Target, BFD-like [2Fe-2S]-binding domain-containing protein: MIDLDTEICVCNSLTLKDIAECIKENNFTTLEELLENDICPMGDKCESCRDEGYHNDGLNLPMVLAMVKRKQI

Starting antibody Fv, numbered sequentially along each chain: VH: QVQLVQSGAEVKKPGASVKVSCKASGYNTSYLLINWVRQATGQGLEWMGWIQLRNGRIGYAQKFQGRVTMTRNTSISTAYMELSSLRSEDTAVYYCARLPTWLEARSDAYWGQGTTVTVSS VL: QSVLTQPPSVSAAPGQKVTISCSGSSSILELNPVSWYQQLPGTAPKLLIYDDNKRASGIPDRFSGSKSGTSATLGITGLQTGDEADYYCGTLDISGIPRWVFGGGTKLTVL

Predicted structure:
């Protein structure tokens, strides 16, 4: 079971829930859209958030985007 | 196009508390991470802590742990910083700021106009 | 004292070039992107440079940034009297709870 309070973006203190809500509210469909948006900006220090996951069992931004697309969250 | 507007100047006695507000206006302000930074006259910038407007998570500088409380009201996109047990050395201009923590394509930073807090005995 | 060290003051004539240094430990400067801020007298700070060497929106190209090892540098060419201000380097340290660290500031005088 995935914990929605899992921190994904360390620099901006954004959780899985926060980012999923931003994706849904703004209809982001690509990683590029998510990384380049000015609504829920991602931290530039947290390269692992984008590709590998940081302090969260490897859960990264592409996985969050896919979960939203599949309606898993 | 985010603007941060702070509450007005405060004069306090030692031992009192002060609460400064920072209202964010503009596009999609609900995800802002707001930093609080103070500056005594003729001195440098001193980071106090941050609050994430979306979820209320906080991080305080160790120097202020136990005296500072940061809160927010999401419905009006406003952050608050409360500093208790004031002393004369707390006399400073207090800024709220959104500082750069994202990819190069998003270079925005916003500083409030500052709130002067004077602690006089 | 300040984890990031800046000279307290620098000065140069109009039209000249000046550099302002910011030094710190490898764990702070090497690992984290550096940003630079201008504070004109009586005003809030303003972002000039982020991610070591990228100019913020609306900042003219006579402002530049660089970083090598444990030292970051702000460069200003074609100095104008309106550049007279305090300049700060800053970085976000994420080794624990994220925290901002600022240099002590450098006062630029344009003579």
């Amino acid at each position: 079971m995935i914990d929605l309070d899992t921190e994904i973006c360390v620099c901006n203190s954004l959780t899985l829930k926060d980012i999923a809500e931003c994706i849904k509210e703004n209809n982001f469909t690509t990683l590029e859209e998510l990384l380049e948006n000015d609504i829920c900006p991602m931290g530039d220090k947290c390269e692992s958030c984008r590709d590998e996951g940081y302090h969260n069992d490897g859960l990264n931004l592409p996985m969050v985007l896919a979960m939203v697309k599949r309606k898993q969250i | 196009q985010v603007q941060l507007v702070q509450s007005g100047a405060e004069v306090k006695k030692p031992g009192a508390s002060v609460k400064v507000s920072c209202k964010a206006s503009g596009y999609n302000t609900s995800y802002l991470l707001i930093n609080w930074v103070r500056q005594a006259t003729g001195q440098g910038l001193e980071w106090m802590g941050w609050i994430q407007l979306r979820n209320g998570r906080i991080g305080y500088a160790q120097k202020f742990q136990g005296r500072v409380t940061m809160t927010r009201n999401t419905s009006i996109s406003t952050a608050y910083m409360e500093l208790s047990s004031l002393r004369s050395e707390d006399t400073a201009v207090y800024y709220c700021a959104r500082l750069p923590t994202w990819l190069e394509a998003r270079s925005d930073a916003y500083w409030g106009q500052g709130t002067t807090v004077t602690v006089s005995s | 004292q300040s984890v990031l060290t800046q000279p307290p003051s620098v000065s140069a004539a109009p039209g000249q070039k000046v550099t302002i240094s910011c030094s710190g430990s490898s764990s702070i400067l090497e690992l984290n992107p550096v940003s630079w801020y201008q504070q004109l007298p009586g005003t809030a700070p303003k972002l000039l440079i982020y991610d070591d060497n990228k100019r913020a929106s609306g900042i003219p190209d006579r402002f530049s940034g660089s970083k090598s090892g444990t030292s970051a540098t702000l460069g200003i060419t074609g100095l104008q009297t309106g550049d007279e201000a305090d300049y700060y380097c800053g970085t976000l340290d994420i080794s624990g709870i994220p925290r901002w660290v600022f240099g002590g500031g450098t006062k630029l005088t344009v003579l």

Every structure and binding outcome described here is a computational prediction rather than a measurement.

## Candidate 1: heavy-chain A105R + D108R

Neither A105 nor D108, both in CDR-H3, makes steady contact with the target. In this variant, predicted recognition of the target improves over the starting design, and both changes carry forward.

R105 forms salt bridges with target E32, E36 and D44 and lies against L35. R108 pairs with target D38, hydrogen-bonds to the N37 backbone and rests on P41. Two added positive charges and one less negative charge probably suit this acidic surface, though the credit cannot be divided between the changes.

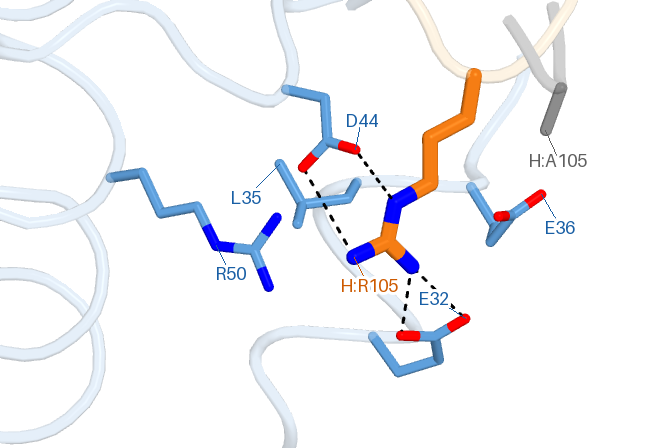
Heavy-chain A105R near target E32, L35, E36 and D44, with the old side chain gray, the new one orange and target residues blue. In every panel, a dashed line is a polar contact in that particular model; the text goes by what most predictions agree on, which may be fewer bonds.

## Candidate 2: light-chain P98F

P98, in CDR-L3, sits against target V10. With phenylalanine here, binding is expected to decrease relative to the best design so far. The ring reaches target C11 as well as V10, so lost contact is no explanation. Proline may help hold the loop's shape.

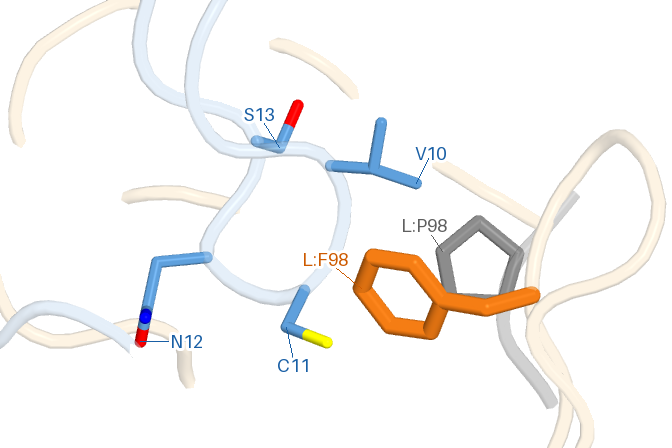
Light-chain P98F near target V10 and C11.

## Candidate 3: heavy-chain R105K + R106P

In CDR-H3, R105 bridges target E32, E36 and D44, while R106 engages target D38 and the E36 backbone. The pair of changes is likely detrimental to binding, relative to the best design so far.

K105 reaches only target E36, and P106 holds no lasting contact. Lysine keeps the charge but probably cannot span several carboxylates as arginine's broad guanidinium group does.

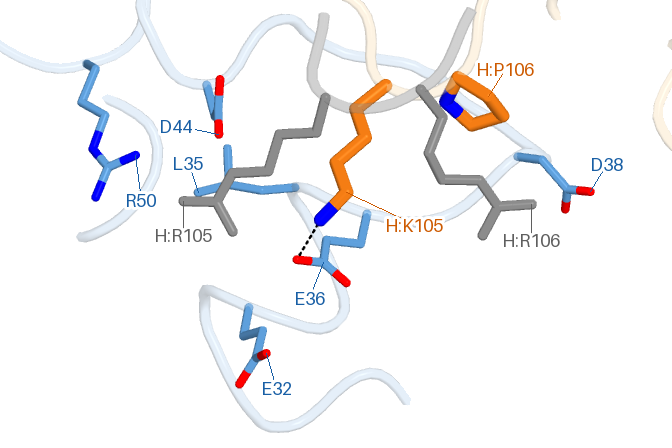
Heavy-chain R105K + R106P near target E32, E36, D38 and D44.

## Candidate 4: light-chain I94W

I94, in CDR-L3, touches target C11. Modelled recognition is poorer in this variant than in the best design so far. Tryptophan keeps that contact and adds target V10, so the contacts leave the result unexplained, although its bulk may fit awkwardly.

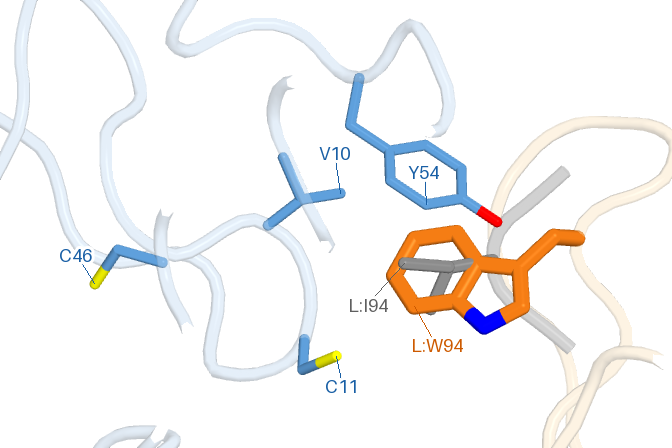
Light-chain I94W near target V10, C11 and Y54.

## Candidate 5: heavy-chain L33E + N55D + R105G

L33 (CDR-H1) rests on target N12, N55 (CDR-H2) hydrogen-bonds to target D18 and the S13 backbone, and R105 bridges the acidic patch. Binding is expected to fall sharply relative to the best design so far.

The variant cannot be placed reliably on the target. Adding two carboxylates while removing an arginine plausibly works against so acidic a partner.

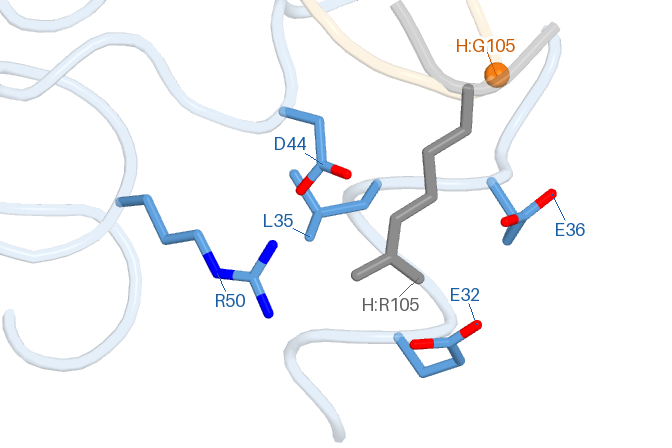
Heavy-chain R105G, overlaid on the earlier pose, near target E32, E36 and D44.

## Candidate 6: heavy-chain R105D

Here R105, the partner of target E32, E36 and D44, changes alone. Aspartate is predicted to harm binding relative to the best design so far. D105 has no steady contact, and heavy-chain R98 loses its hydrogen bond to target N12. The charge reversal probably turns attraction into repulsion.

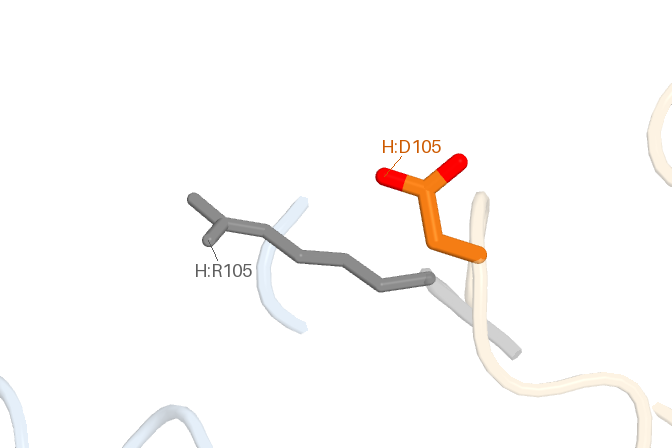
Heavy-chain R105D, with the earlier binder overlaid on the new pose and no target residue near enough to draw.

## Candidate 7: heavy-chain L33Q + E104M + R108Q

L33 contacts target N12, E104 (CDR-H3) grazes target N12 and P41 to G43, and R108 engages target N37, D38 and P41. Predicted recognition is poorer than in the best design so far.

Q33 gains hydrogen bonds to target S13 and the C11 backbone, and M104 meets target K45, but Q108 only brushes target D38. The lost salt bridge may outweigh the gains, though no change is isolated.

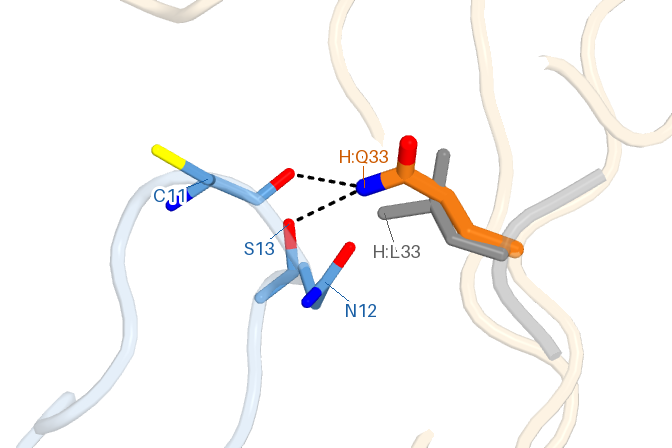
Heavy-chain L33Q near target C11, N12 and S13.

## Candidate 8: light-chain L31K

L31, in CDR-L1, has no steady target contact in the best design so far. With lysine in its place, binding is expected to increase, and the change carries forward.

K31 finds no lasting partner either, so direct contacts do not explain the gain. Longer-range attraction to the negatively charged target is one possibility.

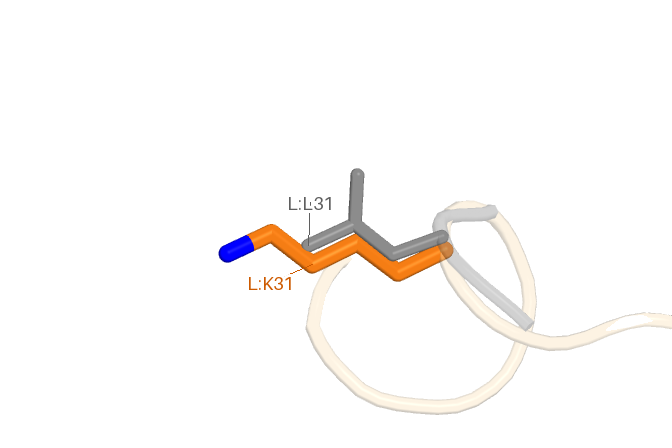
Light-chain L31K, with no target residue near enough to draw.

## Candidate 9: heavy-chain R57Y

R57, in CDR-H2, forms a salt bridge with target E7 and a hydrogen bond to the D5 backbone. The change is predicted to be strongly detrimental to binding, relative to the best design so far. No trustworthy complex emerges. Tyrosine cannot supply the salt bridge, and its rigid ring may also be hard to accommodate.

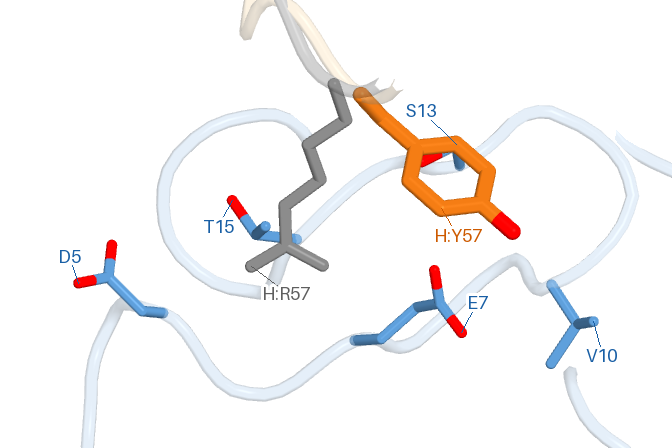
Heavy-chain R57Y, overlaid on the earlier pose, near target D5 and E7.

## Candidate 10: heavy-chain R57G + R105Y + light-chain P98S

Heavy-chain R57 engages target D5 and E7, heavy-chain R105 the acidic patch, and light-chain P98 target V10. Computed recognition is poorer in this variant than in the best design so far.

G57 loses contact, Y105 merely leans on target E36, and S98 hydrogen-bonds to the target V10 backbone. That bond probably cannot make up for the salt bridges lost at both arginines.

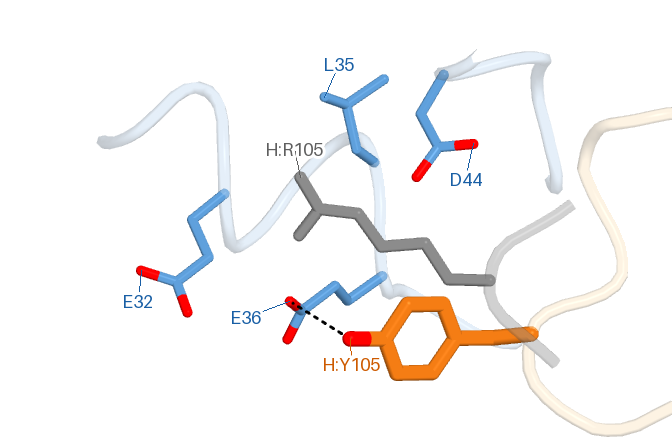
Heavy-chain R105Y near target E32, L35, E36 and D44.

## Candidate 11: heavy-chain Y31W + Q52L + R106K

Y31 (CDR-H1) nestles among target D18, C22, I39 and C40, hydrogen-bonding to the backbone of the first two. Q52 (CDR-H2) bonds to the target N12 backbone, and R106 pairs with target E36 and D38. Binding is expected to drop far below that of the best design so far.

The binding arrangement is too uncertain to read contacts from. Tryptophan lacks tyrosine's hydroxyl and leucine lacks glutamine's amide, so lost hydrogen bonds to the target backbone are a plausible cause.

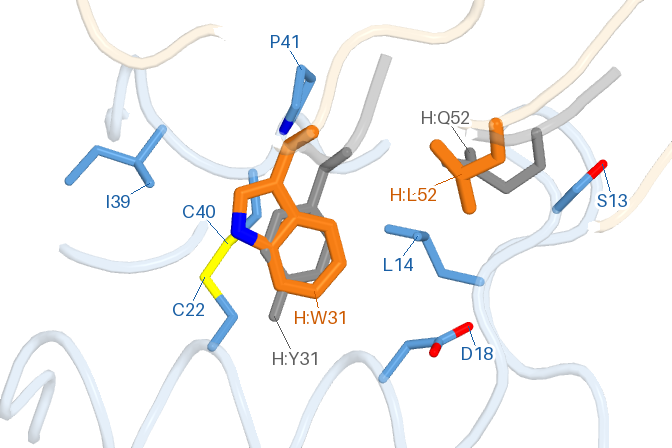
Heavy-chain Y31W + Q52L near target L14, D18, C22 and I39.

## Candidate 12: heavy-chain L33Y

L33 lies against target N12. Tyrosine here is predicted to be very damaging to binding, relative to the best design so far. No dependable placement is found, perhaps because the space beside target N12 is too tight for an aromatic ring.

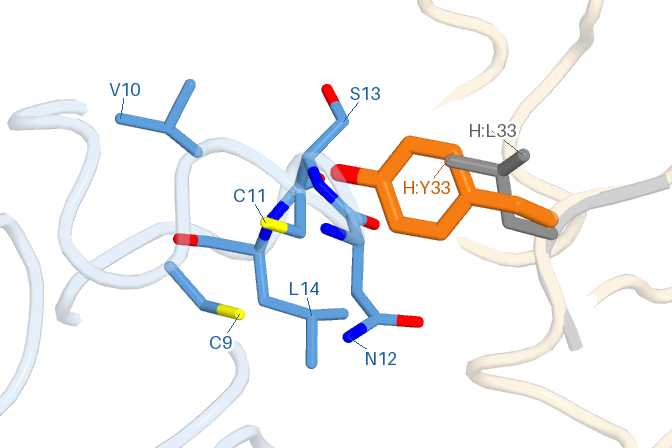
Heavy-chain L33Y, overlaid on the earlier pose, near target C11, N12 and S13.

## Candidate 13: heavy-chain R57N + R105K + light-chain P98W

The two heavy-chain arginines pair with target E7 and the acidic patch, and light-chain P98 touches target V10. Predicted recognition is far poorer than in the best design so far.

The complex cannot be modelled with confidence. Weaker charge pairing and extra bulk in CDR-L3 may both contribute.

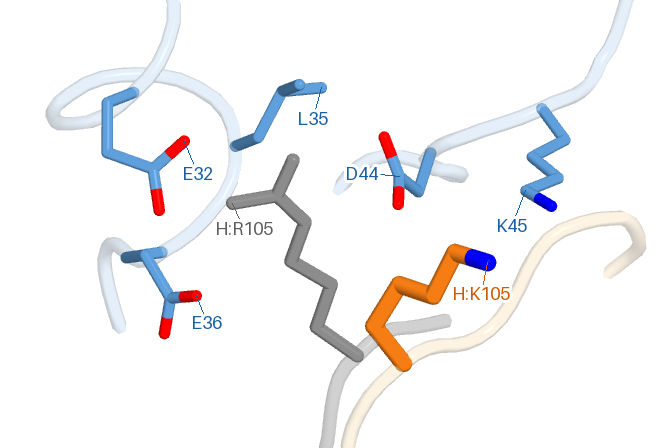
Heavy-chain R105K, overlaid on the earlier pose, near target E32, E36 and D44.

## Candidate 14: heavy-chain N28S + L103G + light-chain S95T

Heavy-chain N28 (CDR-H1) touches target I39. Heavy-chain L103 (CDR-H3) rests on target K45 and shares a backbone-to-backbone hydrogen bond with D44. Light-chain S95 (CDR-L3) has no steady contact. Binding is expected to increase relative to the best design so far, and all three changes carry forward.

S28 adds a hydrogen bond to the target I39 backbone, G103 keeps the bond to target D44, and T95 skims target Y54. Heavy-chain R98 and T101 now press against target P41 and N12, respectively. Glycine may let CDR-H3 settle closer, but any of the three changes could account for the gain.

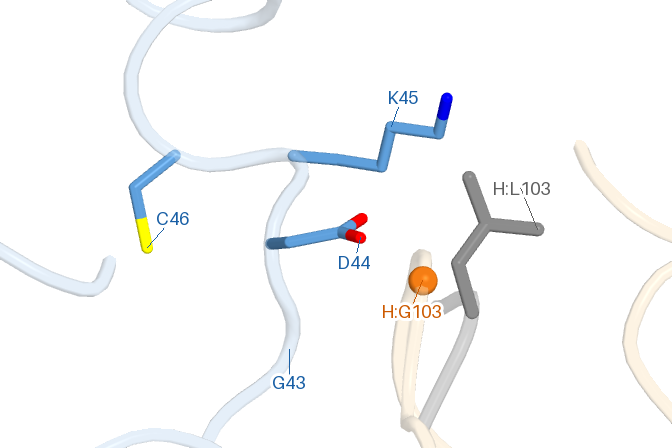
Heavy-chain L103G near target G43, D44 and K45.

## Candidate 15: heavy-chain T101S + R106A + light-chain I94T

Heavy-chain T101 (CDR-H3) contacts target C11 and N12, heavy-chain R106 engages target E36 and D38, and light-chain I94 now lies against target C49 and Y54. Together the changes are likely neutral for binding relative to the best design so far, and they are not kept.

S101 preserves the hydrogen bond to target N12, A106 loses contact, and T94 only grazes target C11 and S48. Heavy-chain R108 picks up a bond to the target E36 backbone, which may compensate for R106.

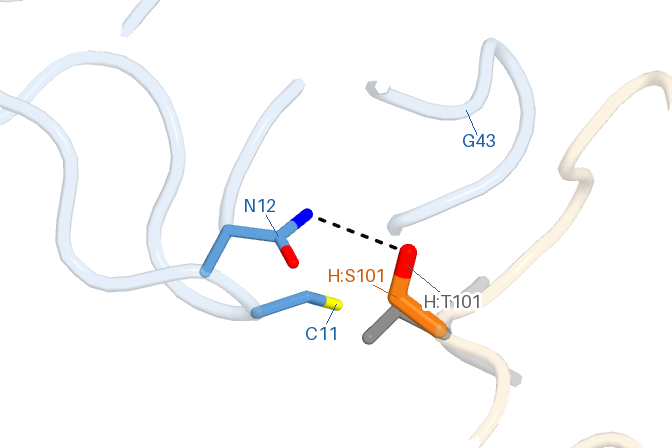
Heavy-chain T101S near target C11, N12 and G43.

## The resulting design

Candidate 14 is the best overall, with a confidently modelled interface and predicted binding far better than at the start. It carries heavy-chain N28S + L103G + A105R + D108R and light-chain L31K + S95T.

Its sequence: VH: QVQLVQSGAEVKKPGASVKVSCKASGYSTSYLLINWVRQATGQGLEWMGWIQLRNGRIGYAQKFQGRVTMTRNTSISTAYMELSSLRSEDTAVYYCARLPTWGERRSRAYWGQGTTVTVSS VL: QSVLTQPPSVSAAPGQKVTISCSGSSSILEKNPVSWYQQLPGTAPKLLIYDDNKRASGIPDRFSGSKSGTSATLGITGLQTGDEADYYCGTLDITGIPRWVFGGGTKLTVL

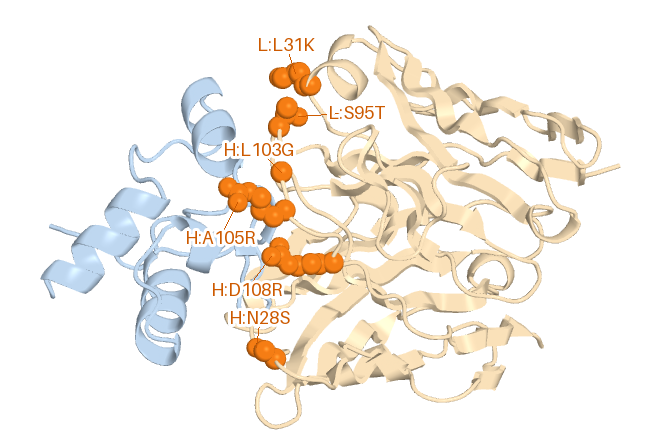
The whole complex, with the target pale blue, the binder pale orange and side chains that differ from the start as orange spheres.

## What the predictions favor

Above all, the predictions favor arginines facing the target's acidic residues: heavy-chain R105 for target E32, E36 and D44, heavy-chain R108 for target D38, and heavy-chain R57 for target E7. Heavy-chain R54, never varied, likewise pairs with target E21 and E25. Heavy-chain R106 appears more dispensable, and lysine is preferred to leucine at light-chain 31 even without steady contact.

Around target V10 to L14, they favor modest side chains: leucine at heavy-chain 33, proline at light-chain 98, and isoleucine or possibly threonine at light-chain 94. Heavy-chain S28, Y31, Q52 and N55 offer hydrogen bonds to the target backbone, and heavy-chain 103 seems to need only its own backbone, though these positions were changed only in combination.

The predictions argue against acidic residues facing the target's carboxylates, against replacing heavy-chain R57 or R105, and against aromatic rings at heavy-chain 33 or light-chain 94 and 98, even where a larger residue touches more of the target.